The target is an N-acetyltransferase from Actinomycetes: MHVRPAVLDDAPSIATIYNAASAATPAANLVTWQESVEDRKQWLAQMEKDDYPVFVAVDDDEIVGWAAYFQFVTPAIYYGTAEDSVYIAESARGKGVGSELMATLMDHAQDNDYVQTMITYIVDTNEASIALHKKFGFVETGRMPNIHTKDGVRLGLVHLQLDFDRS

The starting design is an 89-residue minibinder: MNSEDAIEELMEKIYKYSKSYDSGISQESLYKLLAMTASALKKQGLSDEEVENFFKEIPELLKKLDREEFEFLLTYLSEEARRFFFEER

Predicted structure:
């Protein structure tokens, strides 16, 4: 298993992994509809244009996870703040894929002087993602319980934050 | 269809329209922002119908905005929701 930068042809695998996570129980995100391959191609092109990384984890020539960071909301008020996303195929969970993706992503962010702070909102029932982020130094700075209903289940968000040492 | 389902459909419509701006905001990020906004409005005392009406106006507003105005709207919504959930009152 190795991690590499994503290419446009990875869009089908990225979409598949994202959509499966959205449909999962317990849910990995709040979204209730599917993204197309074209949506993910457009997203990859935008990430390249904005000079933000997308990484994929490859095991036996199969993409088994992806991670990215990008501008948190917009740069107007949130200058220097990024947001991350990490997704692992269910079949590849428990094999260190998330740790390898996060290590690669955080190393990239450490070398990016623009990024002073990384924020992520994680669905409160997604204990694996919360634990993964805490493993990499994120601190829980807030919770928004019961903010959304997905498939009859009330879900909240956990606010996790990592401040980069730029001294 | 209950009010939460109606708001979810409006969120999807807003996301689909947002793609015309080439703004770079992801589906997940936009959806979280809109869900936080809806919850904050309800907890501040708006009825389900009032929140739904707020979201119904956004697609028409988006037809009149350019990319920078759309991004400012997202920033405003984000700041209002975060202030509500994370700042002392």

Binder helix 2 lies across the target's Leu30, Val31, Trp33, Glu83, Tyr121 and His148. Helix 4 meets the loop around Phe72 to Tyr78 and the strands carrying Met144 and His159, while helix 1 also reaches Trp33. All structures here are modeled, so every effect on binding is a prediction, not a measurement. Each trial changes the best design so far, called the parent.

Trial 1 changes glutamate 28 to lysine. Next to the parent, this variant is predicted to bind far worse. In helix 2, the glutamate rests against the target's Tyr18 and Asn29 and hydrogen bonds to its Ser85 and Tyr87. Lysine cannot accept hydrogen bonds and reverses the charge, which may explain why no reliable binding arrangement emerges.

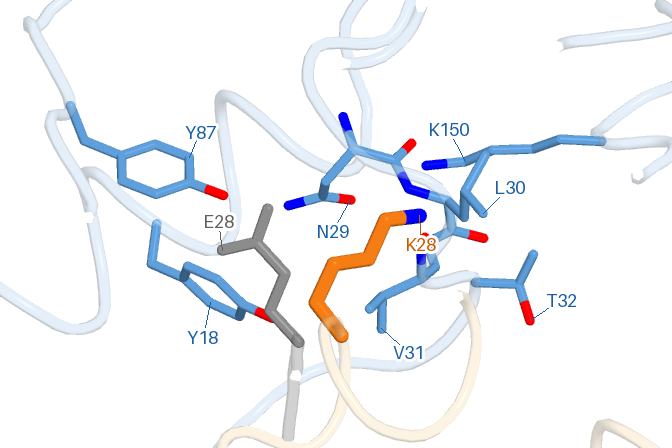
Glutamate 28 to lysine, overlaid on the parent's pose near target Tyr18, Asn29 and Tyr87, with the old side chain gray, the new one orange and target residues blue. Throughout, dashed lines are the polar contacts of just the one model drawn; the text counts only contacts that most of the models share.

Trial 2 changes glutamate 12 to alanine and arginine 67 to tyrosine. The pair likely makes a much looser binder. Glu12 in helix 1 leans on the target's Trp33, and Arg67 in helix 4 sits near the like-charged target Lys49. Removing that repulsion sounds helpful, but the variant cannot be placed with confidence, and neither change can be blamed alone.

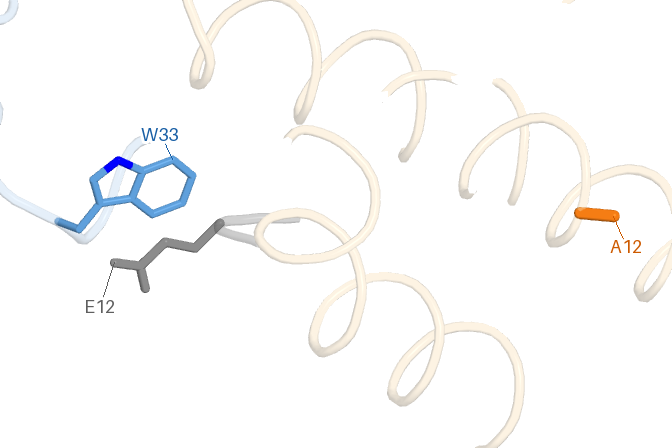
Glutamate 12 to alanine, overlaid on the parent's pose beside target Trp33.

Trial 3 changes serine 23 to methionine, which is predicted to improve binding. This loop serine has no consistent contact, and methionine only grazes the target's Thr74. The benefit may be indirect: binder Met11 takes over from Glu12 against target Trp33, and binder Ile25 reaches target Val73, although helix 1 loses polar links to target Glu35 and Asp39. Met23 is carried forward.

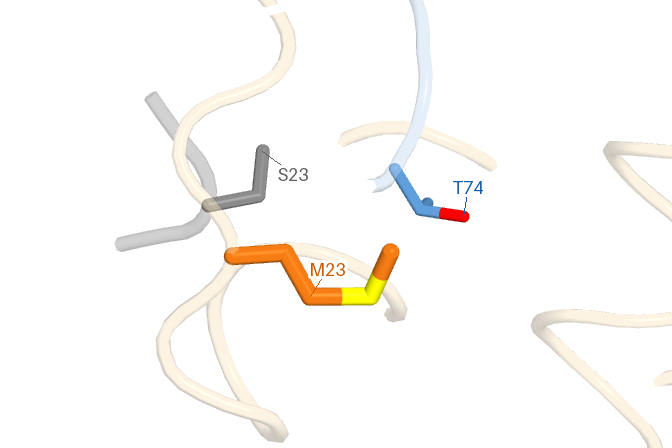
Serine 23 to methionine, near target Thr74.

Trial 4 changes arginine 82 to valine and phenylalanine 86 to glutamate. Computationally, this binder compares unfavorably with the parent. In helix 4, Arg82 lies against the target's Phe72 and Tyr121 and hydrogen bonds to Tyr121 and His159, while Phe86 covers target Thr141 and His159. The short valine merely brushes target Tyr78, and glutamate finds no lasting partner. Either loss could matter.

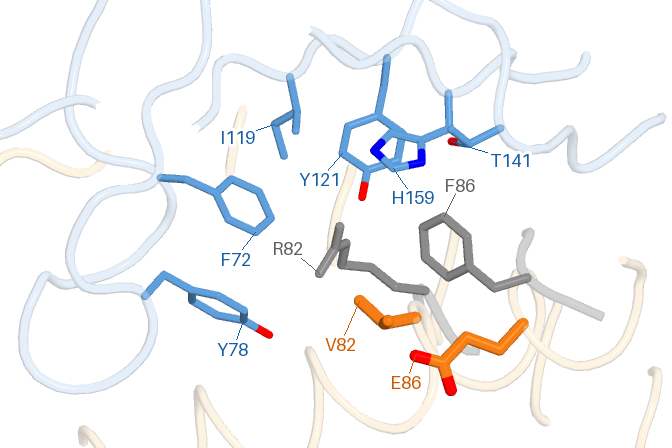
Arginine 82 to valine and phenylalanine 86 to glutamate, with target Phe72, Tyr121, Thr141 and His159.

Trial 5 changes phenylalanine 84 to glycine. Next to the parent, the variant is predicted to bind better. The helix 4 ring sits on the target's Met144, whereas glycine hardly reaches Arg143 and Met144. Binder Met36 now settles against Met144, so removing bulk may let neighbors fit better, even though glycine usually destabilizes helices. Gly84 joins Met23 in the parent.

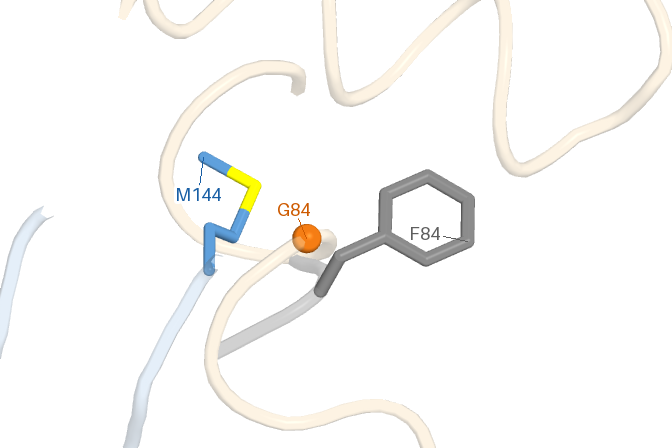
Phenylalanine 84 to glycine, beside target Met144.

Trial 6 changes aspartate 22 to lysine and glutamate 79 to isoleucine. The modeled binder is neither appreciably tighter nor looser, so the parent stays. Loop position 22 loses its salt bridge to the target's Lys49, and position 79 in helix 4 loses its hydrogen bond to target Tyr78. Both links may be dispensable, or binder Arg82 may compensate by regaining a hydrogen bond to target Tyr121.

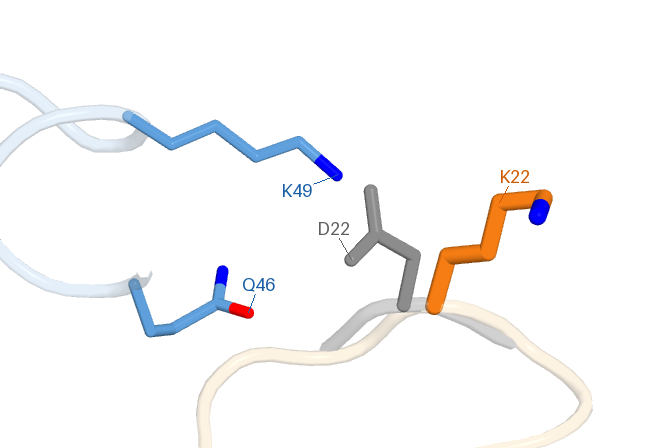
Aspartate 22 to lysine, near target Gln46 and Lys49.

Trial 7 changes serine 3 to leucine and serine 78 to tyrosine, which together are predicted to weaken binding. Position 3 in helix 1 stays clear of the target. The binder's Ser78, in helix 4, hydrogen bonds to the target's Tyr78. Its replacement reaches target Phe72 and hydrogen bonds to Tyr121 instead, while binder Arg82 loses Phe72. The ring may be crowding out the arginine, though the leucine's effect cannot be separated.

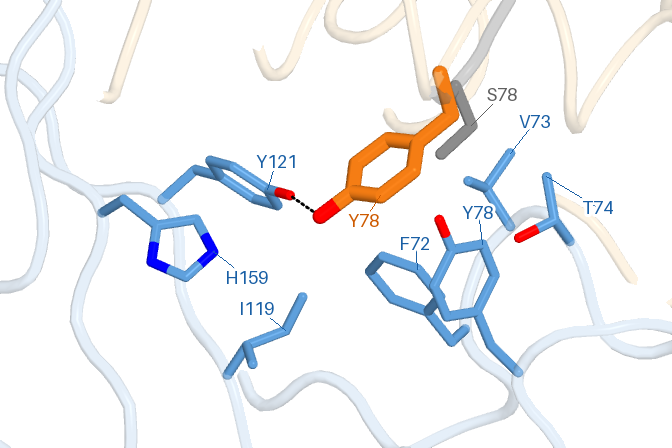
Serine 78 to tyrosine, among target Phe72, Tyr78 and Tyr121.

Trial 8 changes serine 39 to tyrosine. Computationally, it binds less favorably than the parent. Both side chains meet the target's Met144 and Ile147 from helix 2, so the contacts do not explain the drop. The ring may simply be too large for this spot.

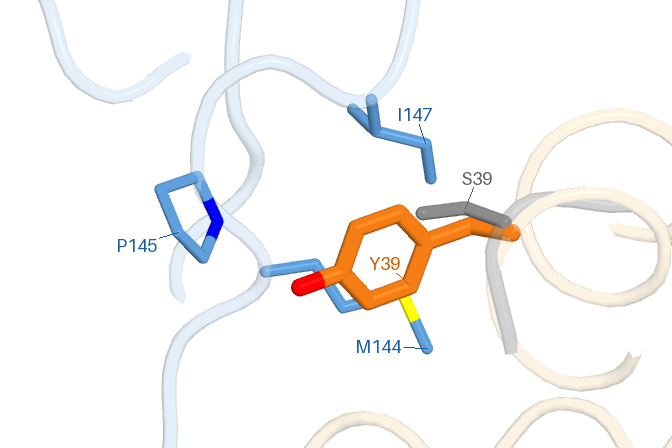
Serine 39 to tyrosine, with target Met144, Pro145 and Ile147.

Trial 9 changes phenylalanine 86 to serine. Next to the parent, predicted binding is worse. Serine gives up the ring's contact with the target's Thr141 and His159, as glutamate did in trial 4. This single change suggests that a polar side chain is a poor substitute here.

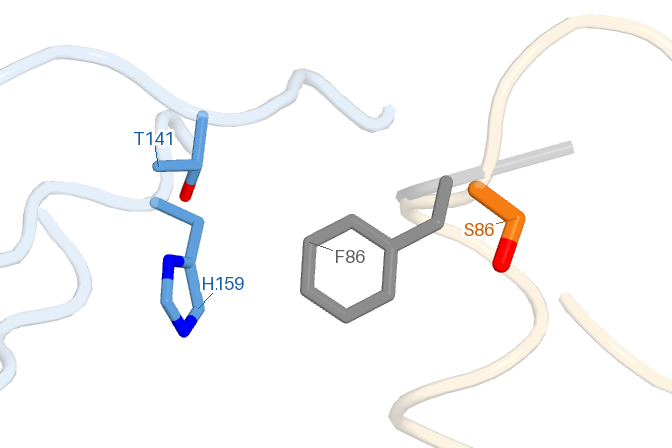
Phenylalanine 86 to serine, opposite target Thr141 and His159.

Trial 10 changes glycine 24 to valine, which likely makes a looser binder. The loop glycine skims the target's Gln46 and Asp50. Valine presses against Gln46, but binder Asp22 loses its salt bridge to target Lys49. That bridge went without a net cost in trial 6, so a branched residue straining the loop may be the better explanation.

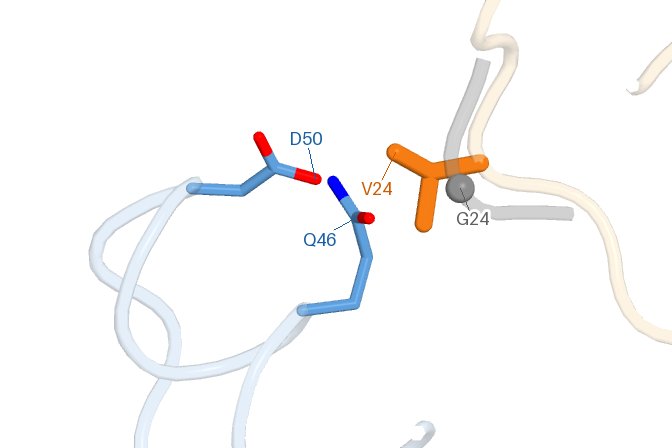
Glycine 24 to valine, near target Gln46 and Asp50.

Trial 11 changes glutamate 8 to aspartate, which is predicted to weaken binding sharply. Glu8 in helix 1 lies against the target's Trp33, while aspartate hydrogen bonds to target His148 instead. The charge is unchanged, so the shorter reach or aspartate's poorer fit in helices may be responsible.

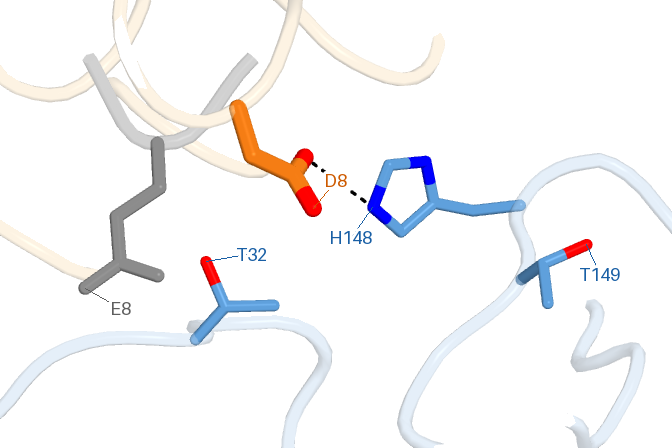
Glutamate 8 to aspartate, with the parent overlaid on the new pose near target Thr32, His148 and Thr149.

Trial 12 changes glutamine 27 to arginine and phenylalanine 86 to leucine. Computationally, the variant binds comparably to the parent, which is retained. In helix 2, Gln27 makes only glancing contact with the target's Trp33 and Glu35, whereas arginine lies on Trp33 and forms a salt bridge with Asp39. Leucine loses the hold on target Thr141 and His159. A gain and a loss may cancel, but neither is isolated.

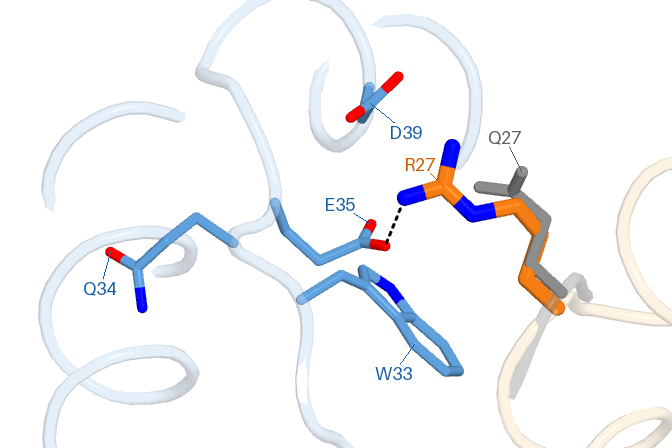
Glutamine 27 to arginine, with target Trp33, Glu35 and Asp39.

Trial 13 changes serine 29 to arginine and lysine 32 to arginine, both in helix 2. Next to the parent, this variant is predicted to bind better. Ser29 scarcely reaches the target, but Arg29 lies on target Phe70, hydrogen bonds to the Gln71 backbone and forms a salt bridge with Glu83. Arg32 keeps the lysine's bridge to Glu83 and its contacts with Tyr121 and Leu157, and adds Leu30. Long, positive side chains seem to suit an acid flanked by aromatic rings. The credit belongs to the pair, and both are carried forward.

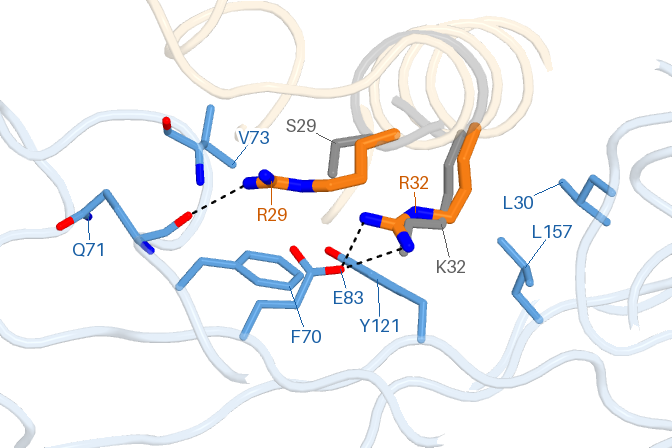
Serine 29 and lysine 32 to arginine, around target Leu30, Phe70, Glu83 and Tyr121.

Trial 14 changes serine 39 to tyrosine in this new parent, and likely makes a looser binder. Serine touches the target's Ile147, and tyrosine adds Met144. However, binder Glu8 and Met11 leave target Trp33, and binder Arg32 leaves target Leu30. As in trial 8, bulk may disturb the fit.

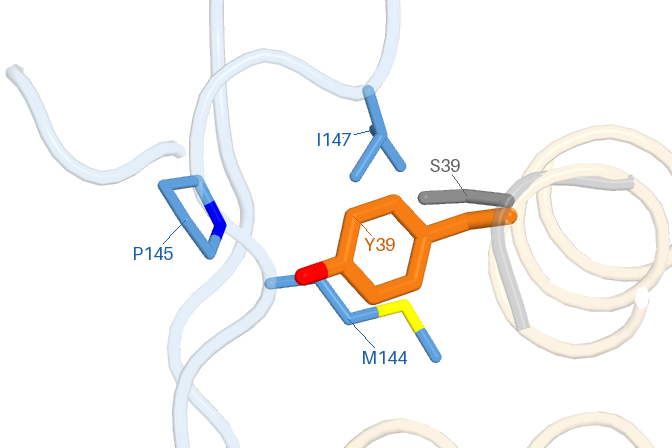
Serine 39 to tyrosine, beside target Met144 and Ile147.

Trial 15 changes isoleucine 14 to alanine, which is predicted to weaken binding greatly. Neither residue has a regular target contact from helix 1, yet binder Glu8, Met36 and Glu79 lose their packing on target Trp33, Met144 and Tyr78, respectively. The isoleucine probably supports the binder's own fold.

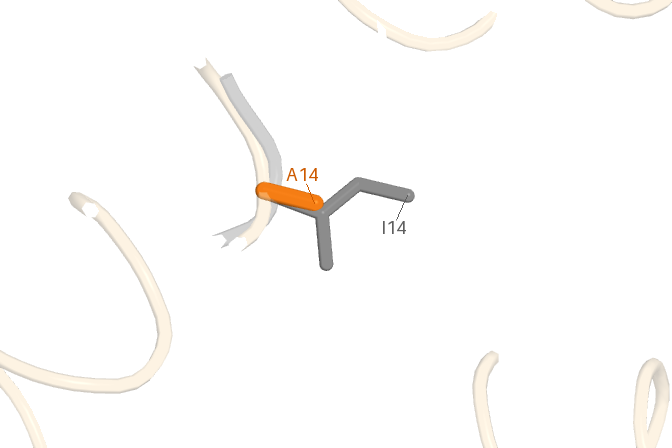
Isoleucine 14 to alanine, with no target residue close enough to draw.

Trial 16 changes glutamate 79 to arginine. Computationally, it compares unfavorably with the parent. Glutamate rests on and hydrogen bonds to the target's Tyr78, which arginine only brushes. Isoleucine also lost that bond in trial 6, without a net penalty, so the positive charge may matter more. Binder Arg29 also loses its bridge to target Glu83.

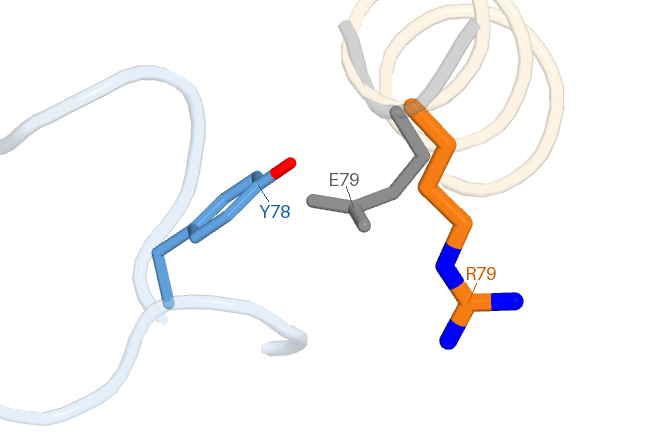
Glutamate 79 to arginine, beside target Tyr78.

Trial 17 changes alanine 81 to valine and phenylalanine 85 to tryptophan, both in helix 4. Next to the parent, predicted binding is far worse. Position 81 just grazes the target's Met144 either way. Phe85 nestles among target Tyr121, Gly142, Arg143, Met144, Leu157 and His159, while tryptophan shifts out to Met144, Pro145 and Ile147. The larger ring may not fit, though valine could contribute too.

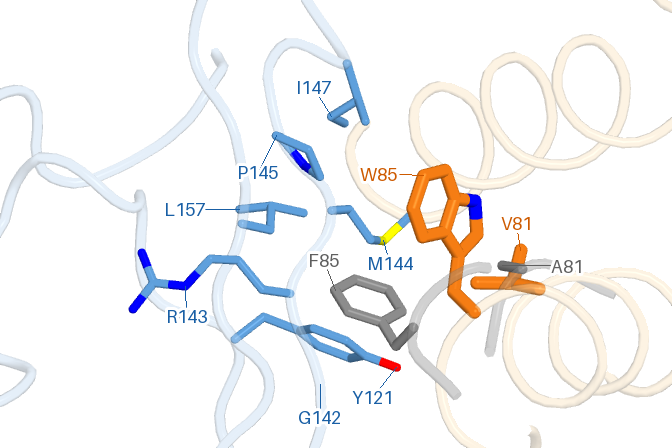
Phenylalanine 85 to tryptophan and alanine 81 to valine, with target Tyr121, Met144, Ile147 and Leu157.

The best design is the one from trial 13, carrying Met23, Arg29, Arg32 and Gly84. It is predicted to bind far better than the starting design, with a confidently modeled interface.

Its sequence is: MNSEDAIEELMEKIYKYSKSYDMGISQERLYRLLAMTASALKKQGLSDEEVENFFKEIPELLKKLDREEFEFLLTYLSEEARRGFFEER

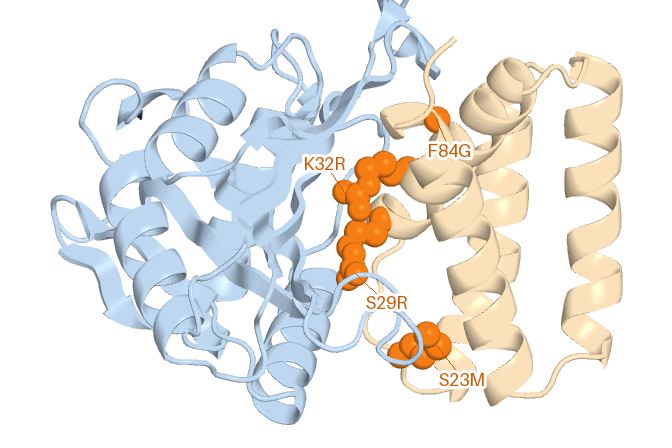
The final complex, with the target pale blue, the binder pale orange and side chains that differ from the start as orange spheres.

For this target, the predictions favor an interface carried by binder helices 2 and 4. In helix 2, that means arginines at 29 and 32 facing target Glu83, glutamate at 28, and a small residue at 39. Binder Tyr31 and Met36 add broad contact, though neither is varied. In helix 4, it means phenylalanines at 85 and 86 against the target's strands, arginine at 82 reaching target Phe72 and His159, serine at 78 and little bulk at 84. Support comes from the binder's Glu8 on target Trp33, Ile14 behind the interface, and Met23 and Gly24 in the loop.

The predictions disfavor lysine at 28, arginine at 79, polar replacements at 86, shortening 8 or 14, and added bulk at 24 or 39. Larger rings at 78 and 85 also look unfavorable, although that evidence comes only from paired changes.